Side-chain swaps in a nanobody against an ASCH domain protein

The target is an ASCH domain-containing protein from Pseudomonadota, or possibly one domain of it: MKQKSQRLAVVDRLFPFVLDGSKTSTIRWREQRVEPGVLTFFNLSDADQTVSVHVVKCTDMPLSEAAAYLGRAEEWPDDIMLDGMREHYPEIELSSVVQVIEFDPPAEQTRP

The starting binder is a nanobody (VHH) of 120 residues: ELQLVESGGGLVQAGGSLTVSCAASGDISSYPGLGWSRQAPGKERELVAEITKGGRTSYADTVKGRFTISRDNAKNTLYLQMNSLKPEDTAMYYCAAKMLFPTGPRAAHWGQGTQVTVSG

Predicted structure:
Amino acid sequence: MKQKSQRLAVVDRLFPFVLDGSKTSTIRWREQRVEPGVLTFFNLSDADQTVSVHVVKCTDMPLSEAAAYLGRAEEWPDDIMLDGMREHYPEIELSSVVQVIEFDPPAEQTRP
Amino acid sequence: ELQLVESGGGLVQAGGSLTVSCAASGDISSYPGLGWSRQAPGKERELVAEITKGGRTSYADTVKGRFTISRDNAKNTLYLQMNSLKPEDTAMYYCAAKMLFPTGPRAAHWGQGTQVTVSG
Repeated sequence: MKQKSQRLAVVDRLFPFVLDGSKTSTIRWREQRVEPGVLTFFNLSDADQTVSVHVVKCTDMPLSEAAAYLGRAEEWPDDIMLDGMREHYPEIELSSVVQVIEFDPPAEQTRP
Repeated sequence: ELQLVESGGGLVQAGGSLTVSCAASGDISSYPGLGWSRQAPGKERELVAEITKGGRTSYADTVKGRFTISRDNAKNTLYLQMNSLKPEDTAMYYCAAKMLFPTGPRAAHWGQGTQVTVSG
């Protein structure tokens, strides 16, 4: 029985923030569907560097709603969100339906 | 508004050491990232070192093993210890307090800079 693997790239600059638990969500557009469960991030600049997190919720919504949904509306105004997302998705609009992926901070794993 | 004031720059001989400091007018402990960047004459500002709220550090390749970023949240102060200094390290050094946006950390506040000049 094959175990489904969920993997997403994270840019090098953001990878330490996933590791320290400051980044607990990611917003994706027209990428692989993620479901609750284990997700492995790999560093885009060094694919051997990985971290696994537990995804607790995946929600589709217009980009315009994502900041408020995540409780960041004061920090992430629409123009900053759109400009930032267009670095990765040049054609994205505020009306584009994005996948908002929420996850717990990574935990230190103990081997059996 | 958070104000950042760098100090500790100066003239130092190649191979020497120097610590620069960044004093904040308010609480820096809640910022997701803090960092040092530098700008040499005729060059663009470049990231030198960054420290996350949880204490993880990262460094530009050109300074790895020689520079150490640290902070003292009780004193609202960020530090950069620079060892084995080279003439190529000559630059204006700026500190920043950074917010975390979906695409990366971005400086919300910059200091005015402190000059480090390495001779020899």

Numbering runs sequentially along each chain and follows no antibody scheme. All structures and outcomes here are a model's predictions, untested at the bench.

The site takes in two helical stretches of the target, roughly D12 to D20 and I80 to H88, and nearby loop residues such as S22, K23 and W76. At the start, the binder's CDR2 lies along the first stretch, while CDR3 reaches across to W76 and the second. Residues from all three CDRs gather around target F17. Each design is made from the best one so far, called the reference, and is compared with it.

The first design swaps F101Y in CDR3 and ranks about level with the start, which remains the reference. Either ring rests against target W76 and I80. Tyrosine adds only a hydroxyl, and that group finds no evident partner.

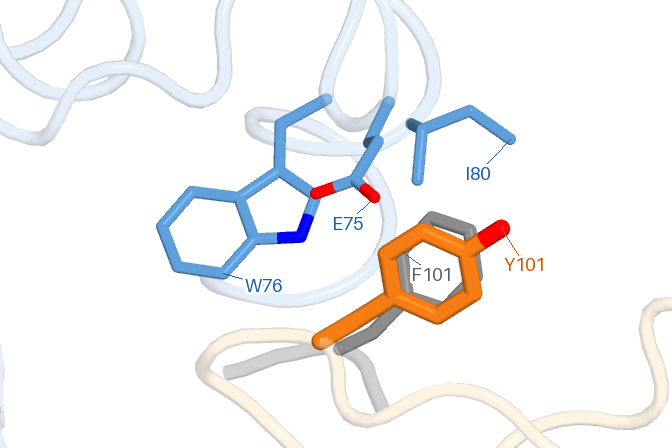
The F101Y swap beside target E75, W76 and I80, with the old side chain gray, the new one orange and target residues blue. Only one of the repeated predictions is pictured each time, with dashes for its possible hydrogen bonds; some don't hold up in repeat predictions, and the text doesn't count them.

With P32A in CDR1, the nanobody is far less likely to bind, by the model. The proline lies against target F17, and the alanine version cannot be placed reliably on the target. Alanine offers less nonpolar surface and restrains the backbone less, and either loss could matter.

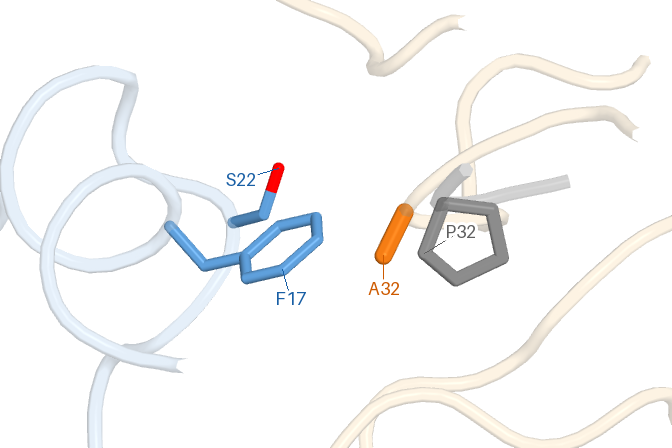
Binder swap P32A with target F17 and S22.

The CDR3 swap L100G ranks far lower. Leucine fits against target F17, S22 and K23, and its backbone hydrogen-bonds to target W76. With glycine, the model finds no dependable arrangement of the pair. Removing the side chain probably leaves a gap beside F17 and loosens the loop that presents the backbone bond.

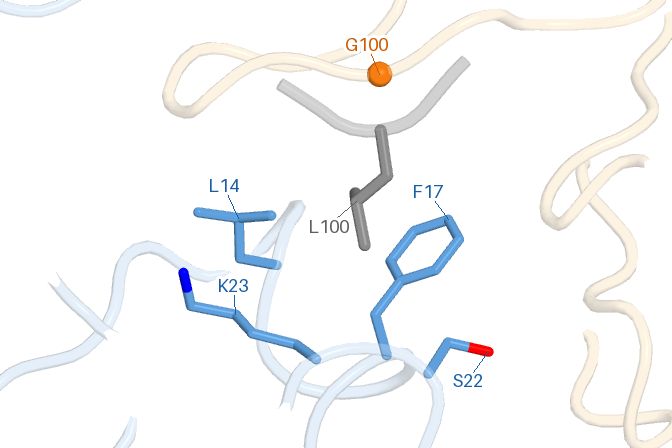
L100G laid onto the reference pose, near target L14, F17, S22 and K23.

Pairing T52V in CDR2 with F101Y gives a design that ranks lower. Binder T52 touches target P16 and F17 and hydrogen-bonds to target D20, but the variant's placement is too uncertain to read. Valine has nearly the shape of threonine without the hydroxyl. Since F101Y alone is neutral, losing the bond to D20 is the likelier cause, although T52V is not tried by itself.

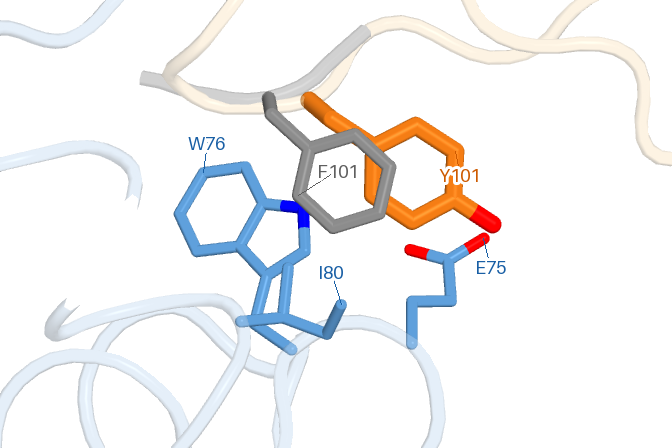
The F101Y half of the pair, with target E75, W76 and I80.

E50D in CDR2 leaves the ranking about where it is, and the reference stands. Glutamate forms a salt bridge with target R13, whereas the shorter aspartate holds no lasting contact with the target. The bridge therefore seems to contribute little, perhaps because pairing the charges barely repays the cost of taking them out of water.

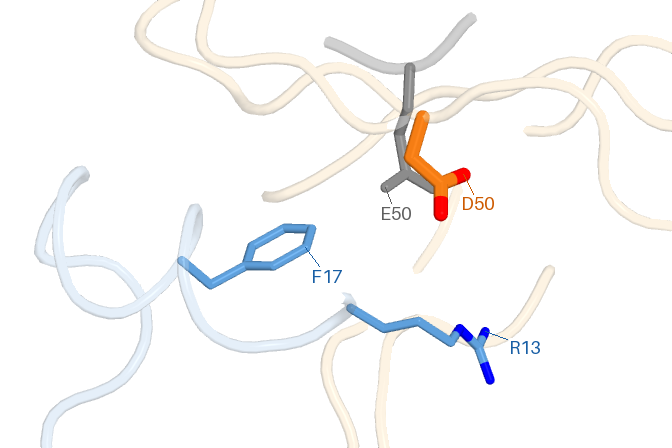
Binder swap E50D with target R13 and F17.

By the model, the design carrying G54D in CDR2 is much less likely to bind. The glycine backbone hydrogen-bonds to target D20, and no clear binding position emerges after the swap. A carboxylate here would plausibly repel D20. Glycine also permits backbone angles that other residues adopt poorly, so the turn itself may suffer.

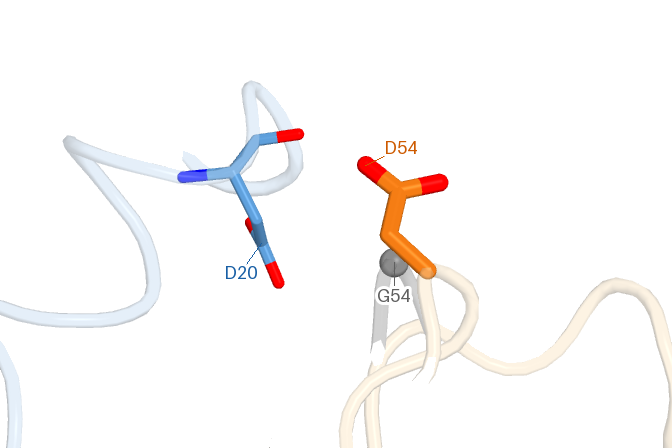
Binder swap G54D next to target D20.

R56H, also in CDR2, ranks about the same and is not kept. Arginine leans on target L19 alone, while histidine meets target P16, L19 and D20. Touching more residues is evidently not enough, and a small polar ring may gain little from this partly nonpolar surface.

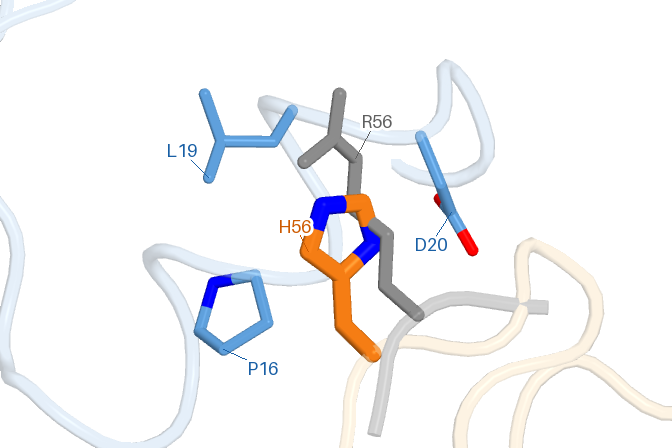
Binder swap R56H with target P16, L19 and D20.

A design combining P32N in CDR1 with G104Y in CDR3 ranks much lower. In the reference, binder P32 sits on target F17 and binder G104 only grazes target L14. The model cannot settle the variant on the target. Polar asparagine may suit F17 poorly, or tyrosine may lack room where glycine fits, and the two effects cannot be separated.

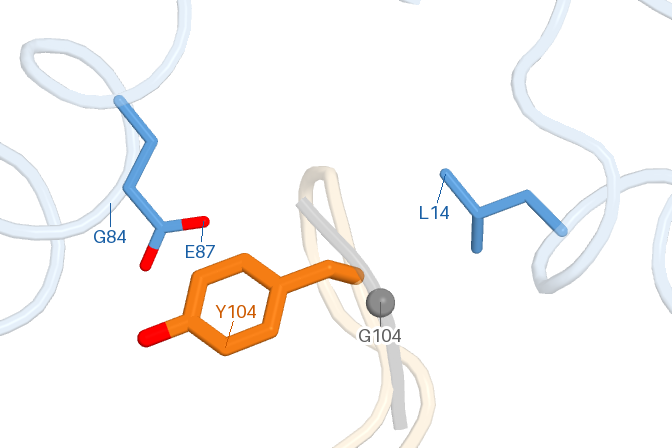
G104Y laid onto the reference pose, near target L14, G84 and E87.

Together, the CDR3 swaps P102L and R106M make binding far less likely, by the model. Binder P102 nestles against target W76 and M81, while binder R106 just brushes target I80. The variant has no trustworthy pose to compare. Its closer contacts make the proline the more natural suspect, but the design also loses a positive charge, and neither swap is isolated.

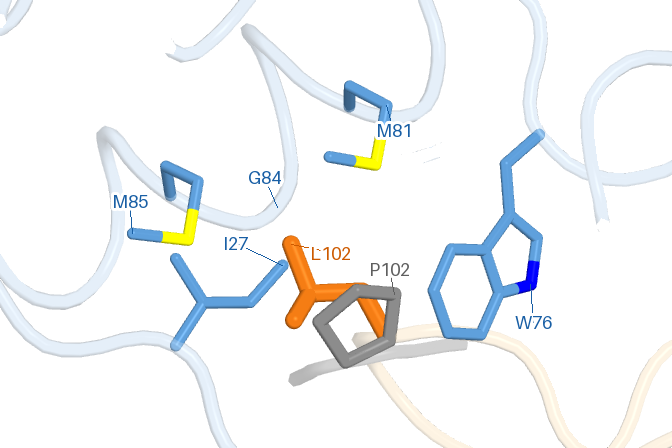
The P102L half of the pair, with target I27, W76, M81, G84 and M85.

R56Y in CDR2 ranks higher and becomes the reference. Where arginine reaches only target L19, tyrosine covers target P16, L19 and D20. Histidine meets the same residues without benefit, so the difference may lie in how well the larger, less polar ring covers the proline and leucine. CDR3 also adjusts: binder P102 gains a backbone hydrogen bond to target K23, and binder T103 comes against target M85.

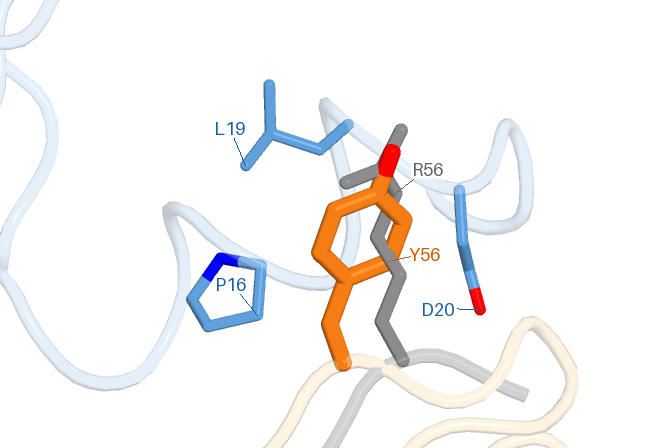
Binder swap R56Y with target P16, L19 and D20.

On this reference, P32Q in CDR1 is about as likely to bind, by the model, and proline stays. Glutamine keeps the contact with target F17 and adds one with target S22. Proline is thus not essential, at least with binder Y56 present. The methylene groups of glutamine may cover F17 in a way that the shorter alanine and asparagine cannot.

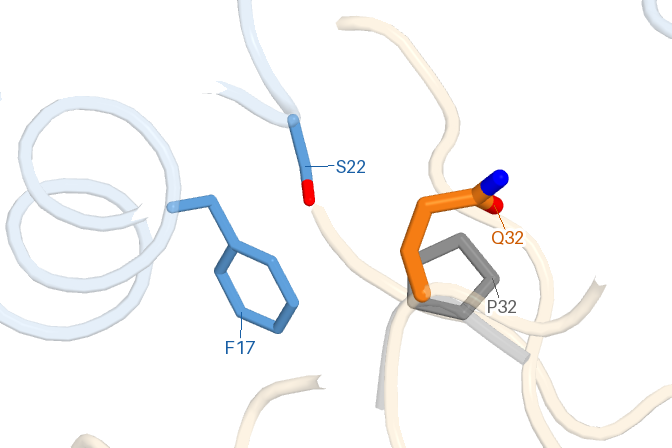
Binder swap P32Q with target F17 and S22.

The design with P102G in CDR3 ranks far lower. Proline contacts target I27, W76 and M81 and bonds through its backbone to target K23, whereas glycine merely skims target L14 and H88. Binder T103 leaves target M85, and binder M99 replaces F101 against target E75. This pattern suggests that the loop shifts once it loses the bulk and stiffness of the ring.

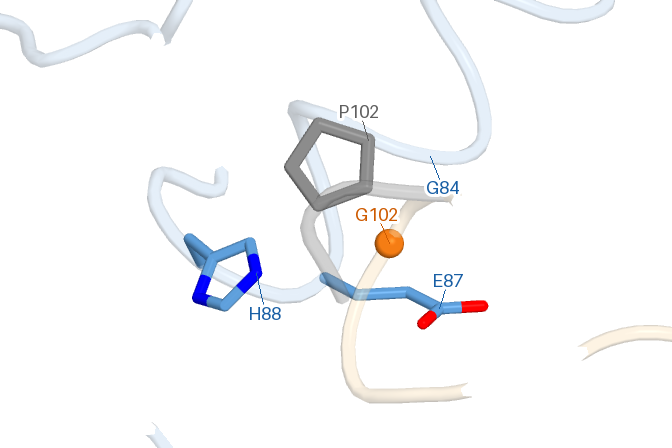
P102G with the reference binder laid onto the new pose, near target G84, E87 and H88.

With M99R in CDR3, the nanobody is more likely to bind, by the model, so the reference now carries R56Y and M99R. Methionine hardly reaches target E75, while arginine lies along it and forms a salt bridge. A long, positive side chain appears to suit this acidic neighbor. Elsewhere, binder T103 trades target M85 for E87, and binder P102 gives up target I27 and its bond to K23, so those contacts look dispensable.

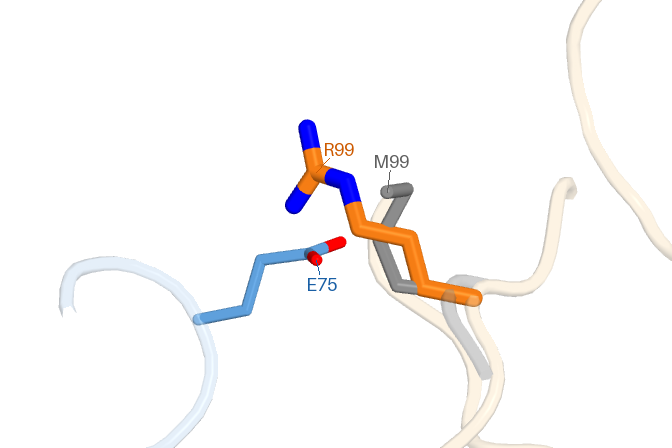
Binder swap M99R next to target E75.

Swapping both CDR3 prolines, P102F and P105Y, produces a much lower ranking. Binder P102 rests on target W76 and M81, and binder P105 lies against target R13 and F17, with a backbone hydrogen bond to R13. The model is unsure where the variant sits. Aromatic rings may crowd these spots, or the loop may lose its shape, and the blame cannot be assigned to either swap.

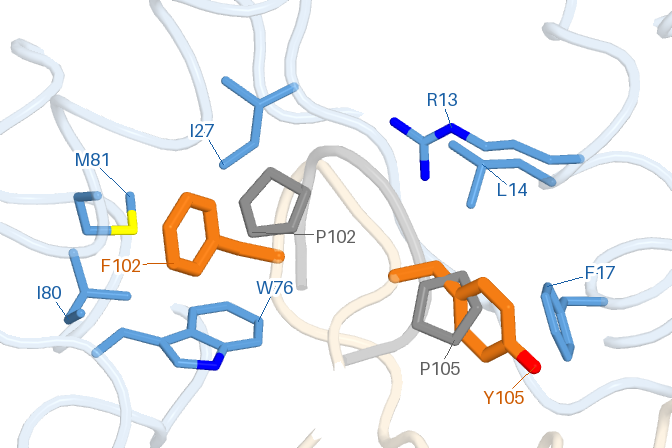
P102F and P105Y among target R13, F17, I27, W76, I80 and M81.

P102D on its own ranks lower than the reference. Aspartate keeps the contact with target W76 but loses M81. It forms a salt bridge and a backbone hydrogen bond with target K23, touches target T26 and I27, and bonds to the I27 backbone. Meanwhile, binder T103 moves from target E87 to H88, binder T52 loses target P16, and binder K53 loses a backbone bond to target D20. The new polar contacts may explain why the drop is smaller than with glycine, yet they apparently do not make up for the proline's fit and the disturbance to CDR2.

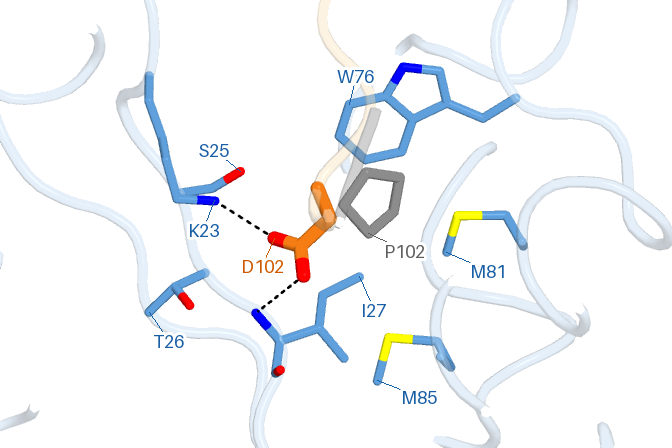
Binder swap P102D with target K23, T26, I27, W76 and M81.

By the model, T52S in CDR2 makes the design less likely to bind. Serine retains the hydrogen bond to target D20 and the contact with target F17, but no longer reaches target P16. Read alongside the design containing T52V, this suggests that both parts of threonine are useful, the hydroxyl for D20 and the methyl for P16.

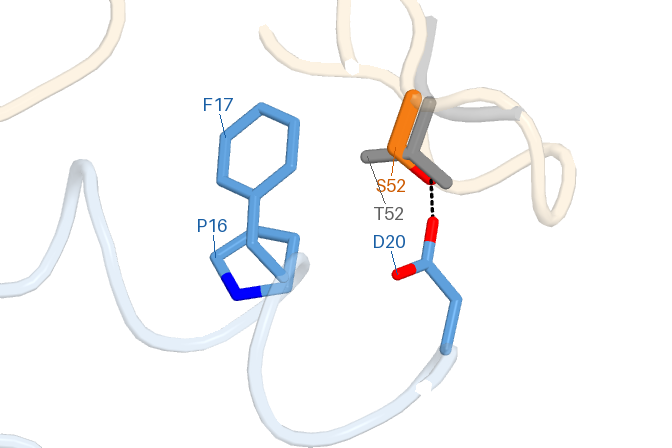
Binder swap T52S with target P16, F17 and D20.

The combination of Y56K in CDR2 and G104D in CDR3 ranks far lower. In the reference, the tyrosine lies on target L19 and D20, and the glycine has only a glancing contact with target L14. No reliable complex is predicted for the variant. Lysine gives up the ring, and aspartate may bring unwelcome bulk and charge near target L14 and E87. Either or both could be responsible.

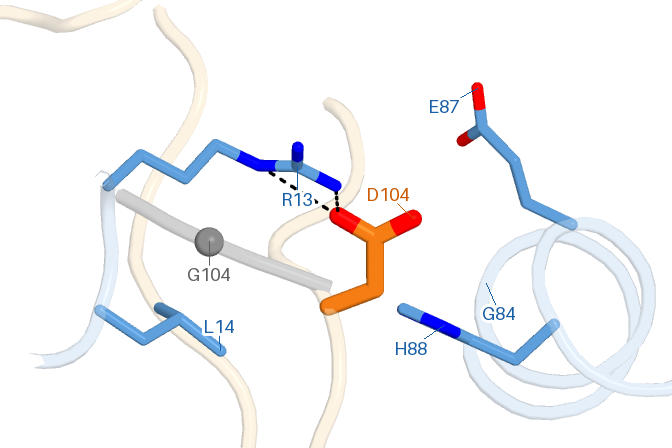
The G104D half of the pair, with target R13, L14, G84, E87 and H88.

A design with E50P in CDR2 and L100M in CDR3 ranks higher, and both swaps enter the reference. Binder E50 by now has only faint contact with target R13 and F17, and proline replaces its charge with a nonpolar ring set against F17. At binder position 100, methionine leaves leucine's partners, target F17, S22 and K23, to lie along target R72 and W76, keeping the backbone bond to W76.

The surroundings shift too. Binder S58 gains a hydrogen bond to target D12, binder K98 meets target F17, and binder P102 meets target I80. Lost are the backbone bond from binder K53 to target D20, the contact of binder F101 with target W76, and the salt bridge from binder R99 to target E75. Better nonpolar packing around F17 and W76 is a reasonable reading, but neither swap can be credited alone.

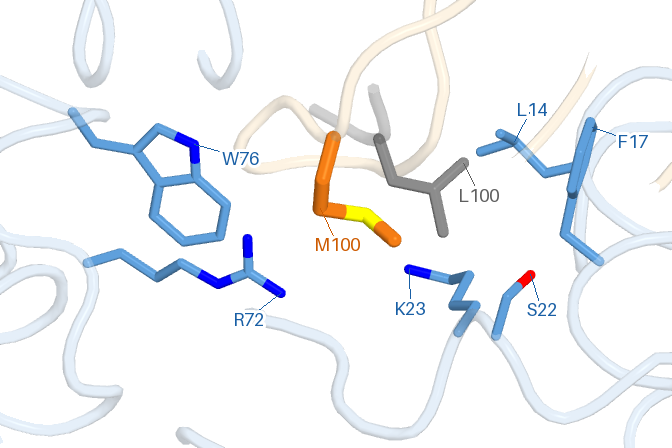
The L100M half of the pair, with target F17, S22, K23, R72 and W76.

The best design overall carries E50P, R56Y, M99R and L100M. It ranks far higher than the start, and its interface is predicted with confidence. Its sequence is: ELQLVESGGGLVQAGGSLTVSCAASGDISSYPGLGWSRQAPGKERELVAPITKGGYTSYADTVKGRFTISRDNAKNTLYLQMNSLKPEDTAMYYCAAKRMFPTGPRAAHWGQGTQVTVSG

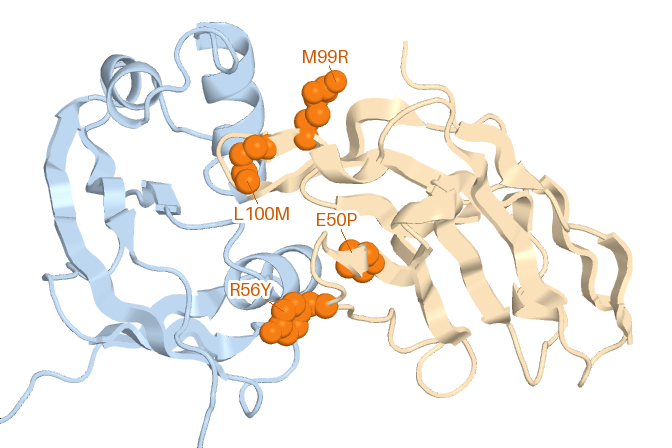
The whole final complex, with the target pale blue, the binder pale orange and side chains that differ from the start as orange spheres.

Along the target's first helical stretch, the predictions favor nonpolar cover for P16, F17 and L19, with hydrogen bonds to D20. In the binder, that means threonine at 52, glycine at 54 and a large ring such as tyrosine at 56. Position 32 appears to need enough side chain to cover target F17, with proline or glutamine serving. The salt bridge from position 50 is expendable, and proline there is favored in combination with methionine at 100.

Around target W76 and the second helical stretch, the predictions favor a well-shaped, largely nonpolar CDR3: leucine or methionine at 100, either phenylalanine or tyrosine at 101, and proline at 102, where every design with a replacement ranks lower. Arginine is preferred to methionine at 99, although its salt bridge does not persist in the final design. Binder G104 and P105 are safest left alone, though they are changed only in paired swaps. The things to avoid are cutting packed side chains back to glycine or alanine, placing an acid beside target D20, and trading a snug nonpolar fit for extra polar contacts.